# A nanobody against a MoaF-like domain

The target is a MoaF-like domain-containing protein from an Acidobacteriota bacterium: MNSVQEAQRMNPLSGKTIRWRFVDDPIGGSYEHSFNEDGSVTWRITEGQYKGATATEKSYAGVKVNDRTWAVSYLGAAGHTLTVVLNLDDGRAVGFASNDKSWYALSGTFEVFN

The starting nanobody, numbered sequentially along its chain: QVQLQESGGGLVQPGGSLRLSCAASGTISDDNDMGWYRQAPGKERELVASIVPLIDALYAESVEGRFTISRDNVKNTLYLQMNSLKPEDTAMYYCRDEDSGSWGQGTQVTVSS

Structure prediction before any mutation:
Amino acid sequence: MNSVQEAQRMNPLSGKTIRWRFVDDPIGGSYEHSFNEDGSVTWRITEGQYKGATATEKSYAGVKVNDRTWAVSYLGAAGHTLTVVLNLDDGRAVGFASNDKSWYALSGTFEVFN
Amino acid sequence: QVQLQESGGGLVQPGGSLRLSCAASGTISDDNDMGWYRQAPGKERELVASIVPLIDALYAESVEGRFTISRDNVKNTLYLQMNSLKPEDTAMYYCRDEDSGSWGQGTQVTVSS
């Protein structure tokens, strides 16, 4: 419980929506992720053939790495994991998405809303 | 080339269930992304659900939690299980091969008392 309490205490993402776009995203992706105050995360595809697709995942972990760098990760209902590191200085987002069969390195940009 | 044939539509009461089927023929890869779209009168065709890499399935907000997409690769058939149907789900439902862009002719779903 201490690691969950510590992550919540350091969590800069709560109540925020982040738009990001990744090169080489396997689904075609510009996304918004809303990091809900109850600890869930809702994502929505914002462009392309799958625009409007959405889901809410049960929980995420968000941490402040330092004043200029935040990290977020979650395990989705399909058994996939997304982990993204956000560089506030230059607006870059990098991370990994994977499941039991596939692994994708992600690089792109983000914007914070709220 | 892919030929797609939807079936399973019909008239159902609010709160009811239907299962749509899309039989696929022609040259298909088991890896093809496949999806269901719908079009209500006077509206543009919209995504309902699609099978995709990594996360298995995508769902439109209006159906998430109520509909389930699945595929039987032995039968070359895509399914849409529709539960807790609402009048606003009334539409023509189309199957699509997302890789080729091919469409079926559609099957009508009408949710009405």

The site combines target strands bearing Trp43, Thr54 and His80 with loops bearing Ile27, Tyr50, Ala78 and Asn99. The nanobody approaches mainly through CDR2. All structures and outcomes here are predictions, and no binding has been measured. Each variant is compared with its parent, the best design so far.

## Pro53Tyr and Ile55Val

In CDR2, Pro53 grazes target Pro26, Ile27 and Tyr104, while Ile55 packs against target Ile27, Trp43 and His80. Together, the substitutions greatly reduce predicted binding. No reliable pose emerges to explain why, and the starting design remains the parent.

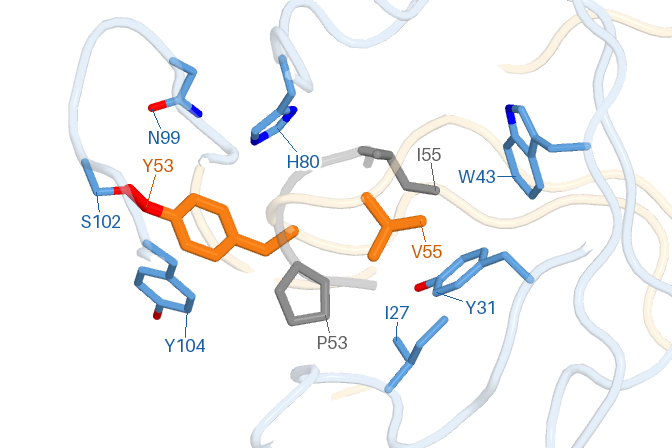
Pro53Tyr and Ile55Val near target Ile27, Trp43 and His80, with old side chains gray, new ones orange and target residues blue. In every panel, a dashed line is a polar contact in that particular model; the text counts only contacts that most of the models share.

## Leu58Ala and Glu98Asp

Leu58 in CDR2 rests on target Trp43, Ile45, Tyr50 and Ala53; Glu98 in CDR3 also meets Tyr50. The computed verdict is strongly beneficial, and both substitutions are carried forward.

Ala58 lies against target Trp43, Ala53 and Thr54, and Asp98 hydrogen-bonds to target Tyr50. Binder Asp30 gains a salt bridge to target Lys101, and the Leu54 backbone switches its hydrogen bond from target Asn99 to His80. Shorter side chains may let the loops settle better, though neither substitution can be credited alone.

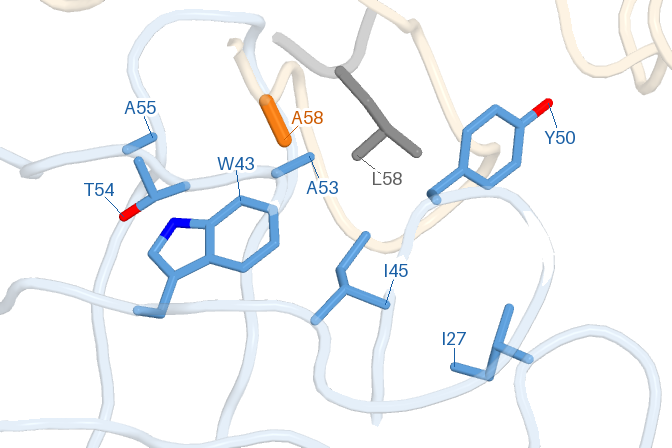
Leu58Ala beside target Trp43, Ile45, Tyr50 and Ala53.

## Asp56Gln

Asp56 in CDR2 hydrogen-bonds to the target backbone from Ala77 to His80 and to the His80 side chain, despite the nearby negative charge of target Glu57. With the parent as baseline, glutamine sharply lowers predicted affinity.

Gln56 touches target Trp43 and His80 but loses those bonds. A short carboxylate probably suits this loop's backbone amides better than a longer, neutral group does. Aspartate stays.

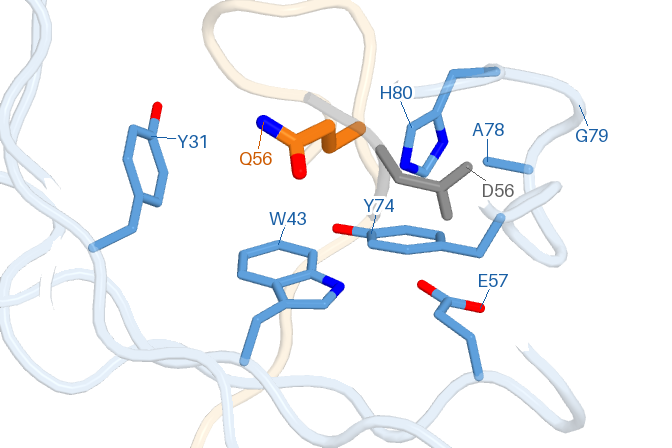
Asp56Gln among target Trp43, Glu57, Ala78 and His80.

## Ser100Thr

Ser100 in CDR3 has no persistent contact with the target. Set against the parent, the variant is essentially indistinguishable in modelled binding. Threonine also makes no lasting contact, which probably explains the indifference. The parent is retained.

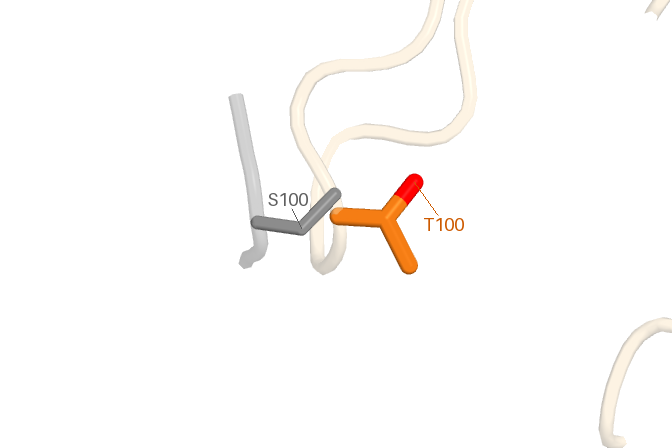
Ser100Thr, with no target residue close enough to draw.

## Asp56Ile and Arg96Glu

Asp56 bonds to the target's Ala77–His80 loop, while Arg96 in CDR3 only brushes target Gln49. When this pair is modelled, the complex is severely destabilized, with no dependable pose. Isoleucine's side chain cannot hydrogen-bond, a plausible cause, although the charge reversal at binder position 96 may contribute. Neither is kept.

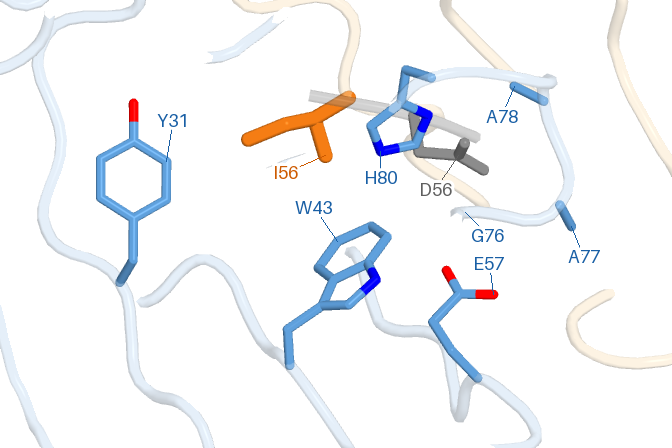
Asp56Ile near target Ala77, Ala78 and His80.

## Ser50Gly and Asp56Arg

Here CDR2 changes at Ser50, which rests on target Tyr50, and at the loop-binding Asp56. Predicted binding is greatly diminished, so the parent stands.

The pose shifts and Gly50 loses contact. Arg56 reaches the target's Ala78 backbone and forms a salt bridge with target Asp100, while binder Asp30 loses its bridge to Lys101. The new ion pair apparently cannot repay the lost interactions.

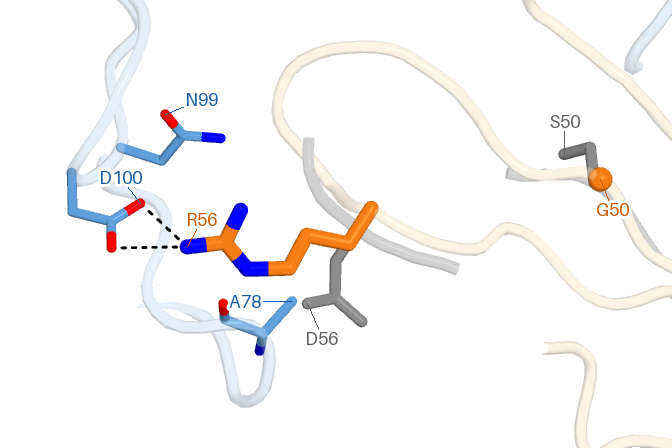
Asp56Arg and Ser50Gly with target Ala78, Asn99 and Asp100, the old binder overlaid on the new pose.

## Asp56Glu and Tyr59Asn

Asp56 engages the target loop, and Tyr59 in CDR2 pairs backbone to backbone with target Thr54. The computed effect is a large reduction in binding, and the variant is dropped.

Both sets of backbone bonds survive, but Glu56 lacks the bond to the target His80 side chain, and binder Leu54 loses its own bond to His80. The extra methylene may disturb the fit, though removing the tyrosine ring could also matter.

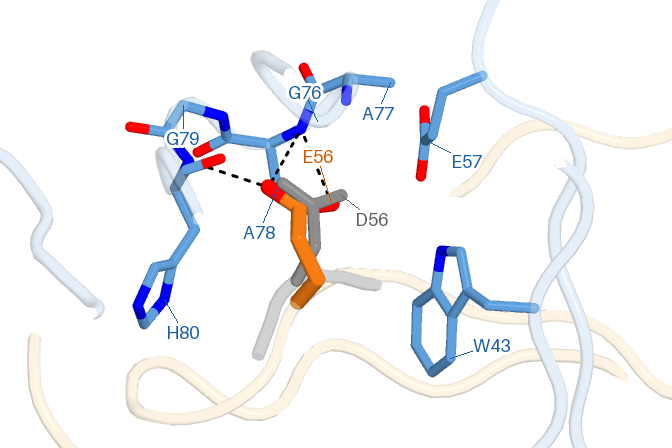
Asp56Glu beside target Glu57 and the Gly76–His80 segment.

## Pro53Tyr

In the current parent, Pro53 makes only glancing contact with target His80. The predicted verdict on tyrosine is beneficial, and this variant becomes the parent.

Tyr53 packs against target Asn99, bonds to it through the backbone, and hydrogen-bonds to target Ser102. A larger, polar side chain seems to reach surface that proline leaves unused. Its earlier failure may reflect the accompanying Ile55Val or the different parent.

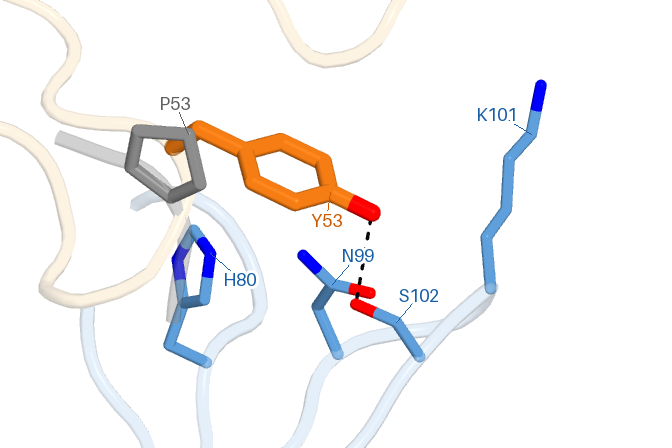
Pro53Tyr near target His80, Asn99 and Ser102.

## Asp30Gly, Tyr53Ser, Asp56Phe and Asp98Leu

Asp30 in CDR1 pairs with target Lys101. Tyr53, Asp56 and Asp98 bond to target Ser102, the Ala77–His80 loop and Tyr50, respectively. Relative to the parent, predicted affinity falls steeply and no credible pose remains. Stripping several polar interactions at once is the likely cause, and all four substitutions are discarded.

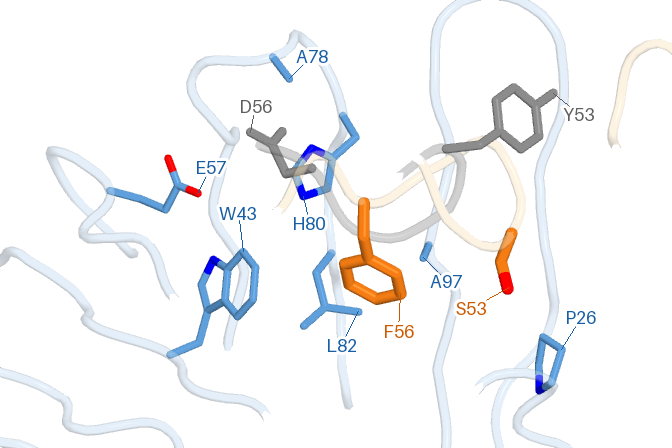
Asp56Phe and Tyr53Ser near target Pro26, Trp43, Ala78 and His80.

## Ile55Val and Ala58Phe

Ile55 now contacts target Ile27, Tyr31, Trp43 and Ile45, while Ala58 sits against target Trp43 and Ala53. The variant's modelled binding is far inferior to the parent's, and it is set aside. Its pose is uncertain, but a phenyl ring may be too bulky for the space alanine occupies.

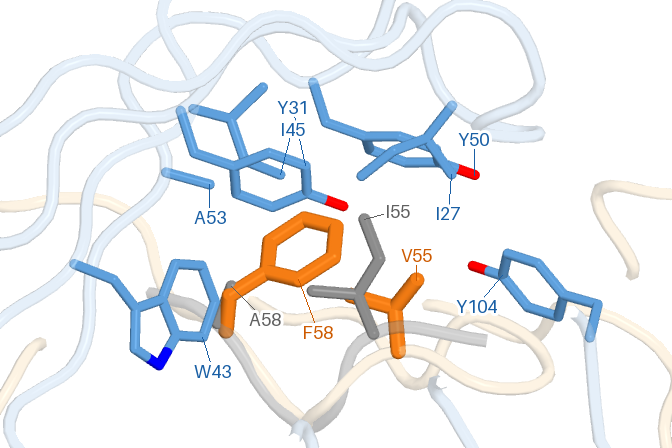
Ile55Val and Ala58Phe near target Ile27, Tyr31, Trp43 and Ala53.

## Ala58Gln

This substitution alone replaces the methyl group facing target Trp43 and Ala53. In the model, the complex is strongly destabilized and has no trustworthy pose. Together with the leucine and phenylalanine results, this suggests a tight space that favors a small side chain. Ala58 remains.

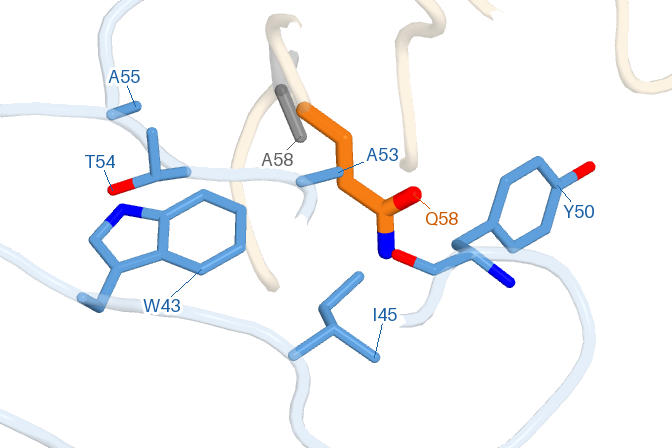
Ala58Gln near target Trp43 and Ala53, the variant overlaid on the earlier design's pose.

## Asp33Ser, Ile55Val, Asp99Thr and Ser100Thr

Asp33 in CDR1 hydrogen-bonds to target Tyr50, and Ile55 occupies the hydrophobic patch around target Trp43. Asp99 and Ser100 in CDR3 make no lasting contacts. Predicted binding is enhanced, and all four substitutions pass into the new parent.

Ser33 only skims target Tyr50, while Val55 keeps target Ile27, Tyr31 and Trp43. Binder Val52 and Leu54 gain packing on target Ile27 and Ala97, respectively, but the Lys101 salt bridge and Tyr53's contacts with target Asn99 disappear. These exchanges do not clearly explain the gain, although valine is evidently acceptable in this setting.

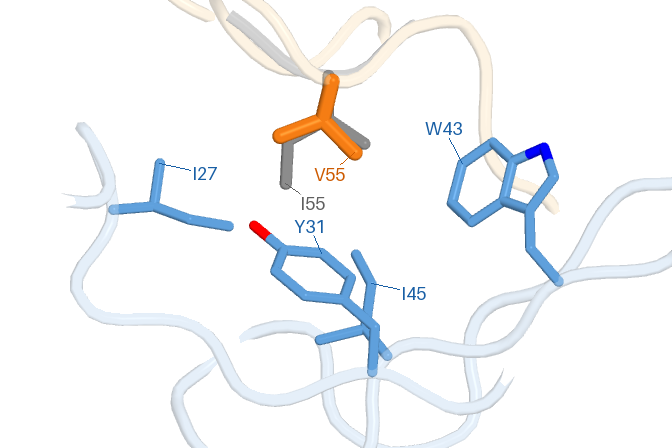
Ile55Val beside target Ile27, Tyr31, Trp43 and Ile45.

## Asp31Thr, Ser33Gly, Ala58Phe and Asp98Tyr

In CDR1, Asp31 and Ser33 lightly touch target Ser102 and Tyr50, respectively. Ala58 faces target Trp43, and Asp98 bonds to Tyr50. The combination greatly reduces predicted binding and yields no reliable pose. Crowding at binder position 58 and loss of the Asp98 carboxylate are both plausible causes. The parent is unchanged.

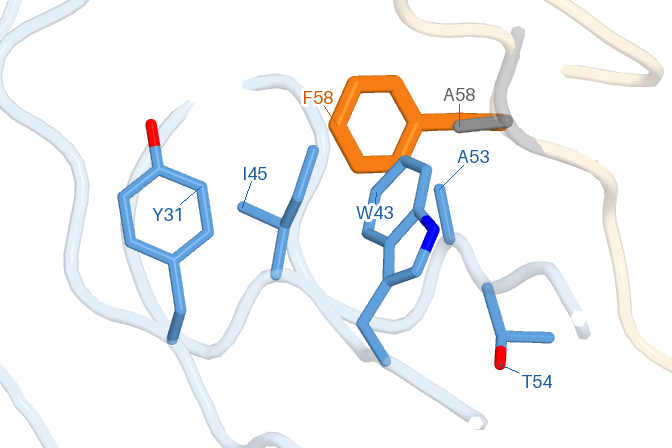
Ala58Phe near target Trp43, Ile45 and Ala53, the variant overlaid on the earlier design's pose.

## Ser50Ala, Ala57Gly, Tyr59Ser and Asp98Phe

Ser50 and Asp98 both meet target Tyr50. In CDR2, Ala57 grazes target Trp43, Ala55 and Ala78, and Tyr59 pairs with the target Thr54 backbone. The computed verdict is strongly detrimental, so none is adopted. With no dependable pose, the cause is unclear, but phenylalanine cannot supply Asp98's hydrogen bond and glycine may loosen CDR2.

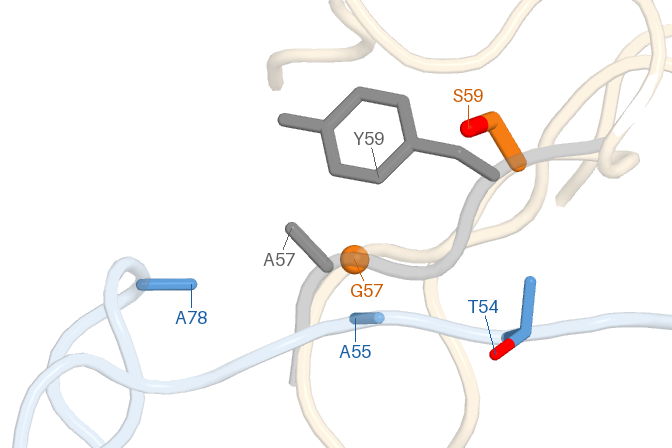
Tyr59Ser and Ala57Gly near target Thr54, Ala55 and Ala78.

## Leu54Ala, Val55Ile, Ala57Pro and Tyr59Lys

Leu54 in CDR2 nestles among target Pro26, His80, Ala97, Ser98, Asn99 and Tyr104. Val55 packs on target Trp43, Ala57 brushes it, and Tyr59 bonds to target Thr54. Against the parent, predicted affinity drops sharply, leaving no convincing pose. Alanine probably forfeits much of leucine's packing, and proline may distort the backbone. The parent stands.

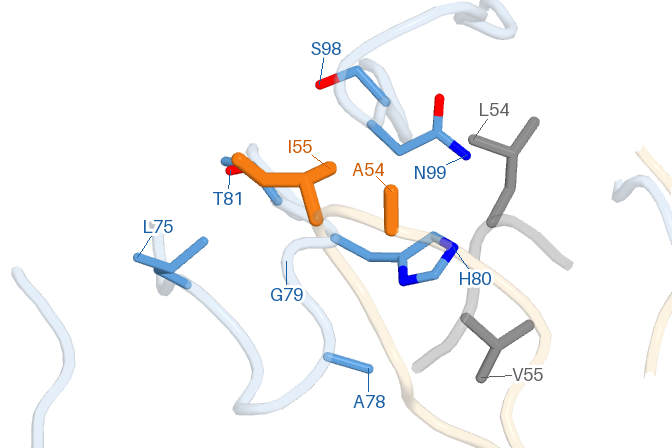
Leu54Ala and Val55Ile near target His80, Ser98 and Asn99, the variant overlaid on the earlier design's pose.

## Val55Tyr and Asp56Tyr

Val55 contacts target Ile27, Tyr31 and Trp43, while Asp56 bonds to target Ala77, Ala78 and His80. The variant is predicted to bind far less well than the parent and is not kept.

Tyr55 meets target Asn99 instead of the hydrophobic patch, and Tyr56 touches target His80 without aspartate's hydrogen bonds. The two rings appear too large for these positions.

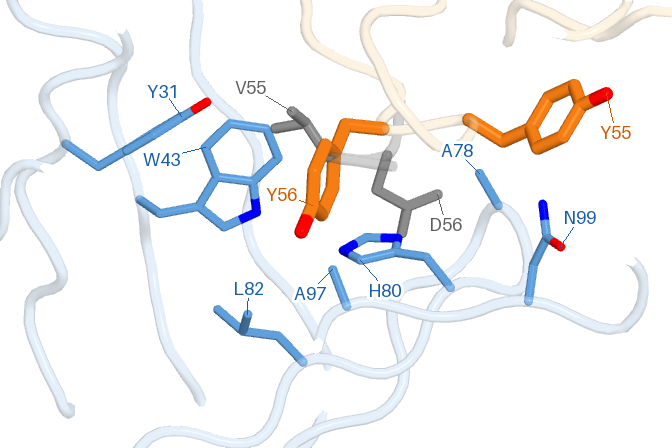
Asp56Tyr and Val55Tyr near target Tyr31, Trp43, His80 and Asn99.

## What the target asks of a binder

The best design carries Asp33Ser, Pro53Tyr, Ile55Val, Leu58Ala, Glu98Asp, Asp99Thr and Ser100Thr. Its modelled interface is confident, and its predicted binding far exceeds that of the start.

Final sequence: QVQLQESGGGLVQPGGSLRLSCAASGTISDDNSMGWYRQAPGKERELVASIVYLVDAAYAESVEGRFTISRDNVKNTLYLQMNSLKPEDTAMYYCRDDTTGSWGQGTQVTVSS

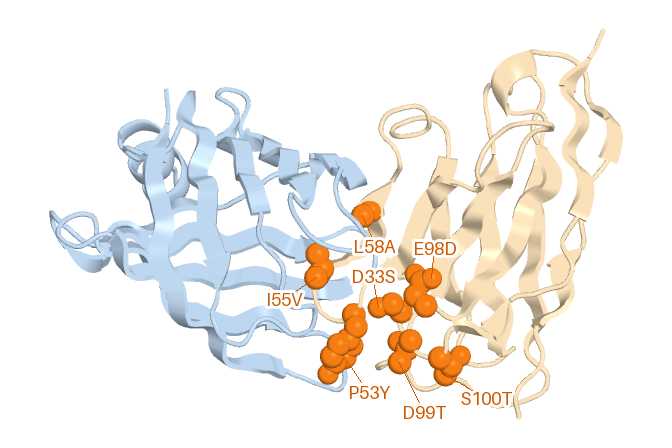
The final complex, with the target pale blue, the binder pale orange and the substituted side chains as orange spheres.

The predictions favor an interface carried by CDR2. Binder position 56 calls for aspartate, whose short carboxylate engages the target's Ala77–His80 loop; every variant replacing it fares much worse. Position 58 favors alanine against target Trp43 and Ala53. Position 53 benefits from tyrosine, although its contacts vary and it finally rests on target Pro26.

Other preferences rest on combined substitutions and are less certain. They include leucine at binder position 54, a branched aliphatic residue at 55, tyrosine at 59 with its backbone paired to target Thr54, and aspartate at 98 bonding to target Tyr50.

The predictions argue against bulk at binder positions 55 and 58, against lengthening or neutralizing Asp56, and against trading the Asp98 carboxylate for a large hydrophobic group.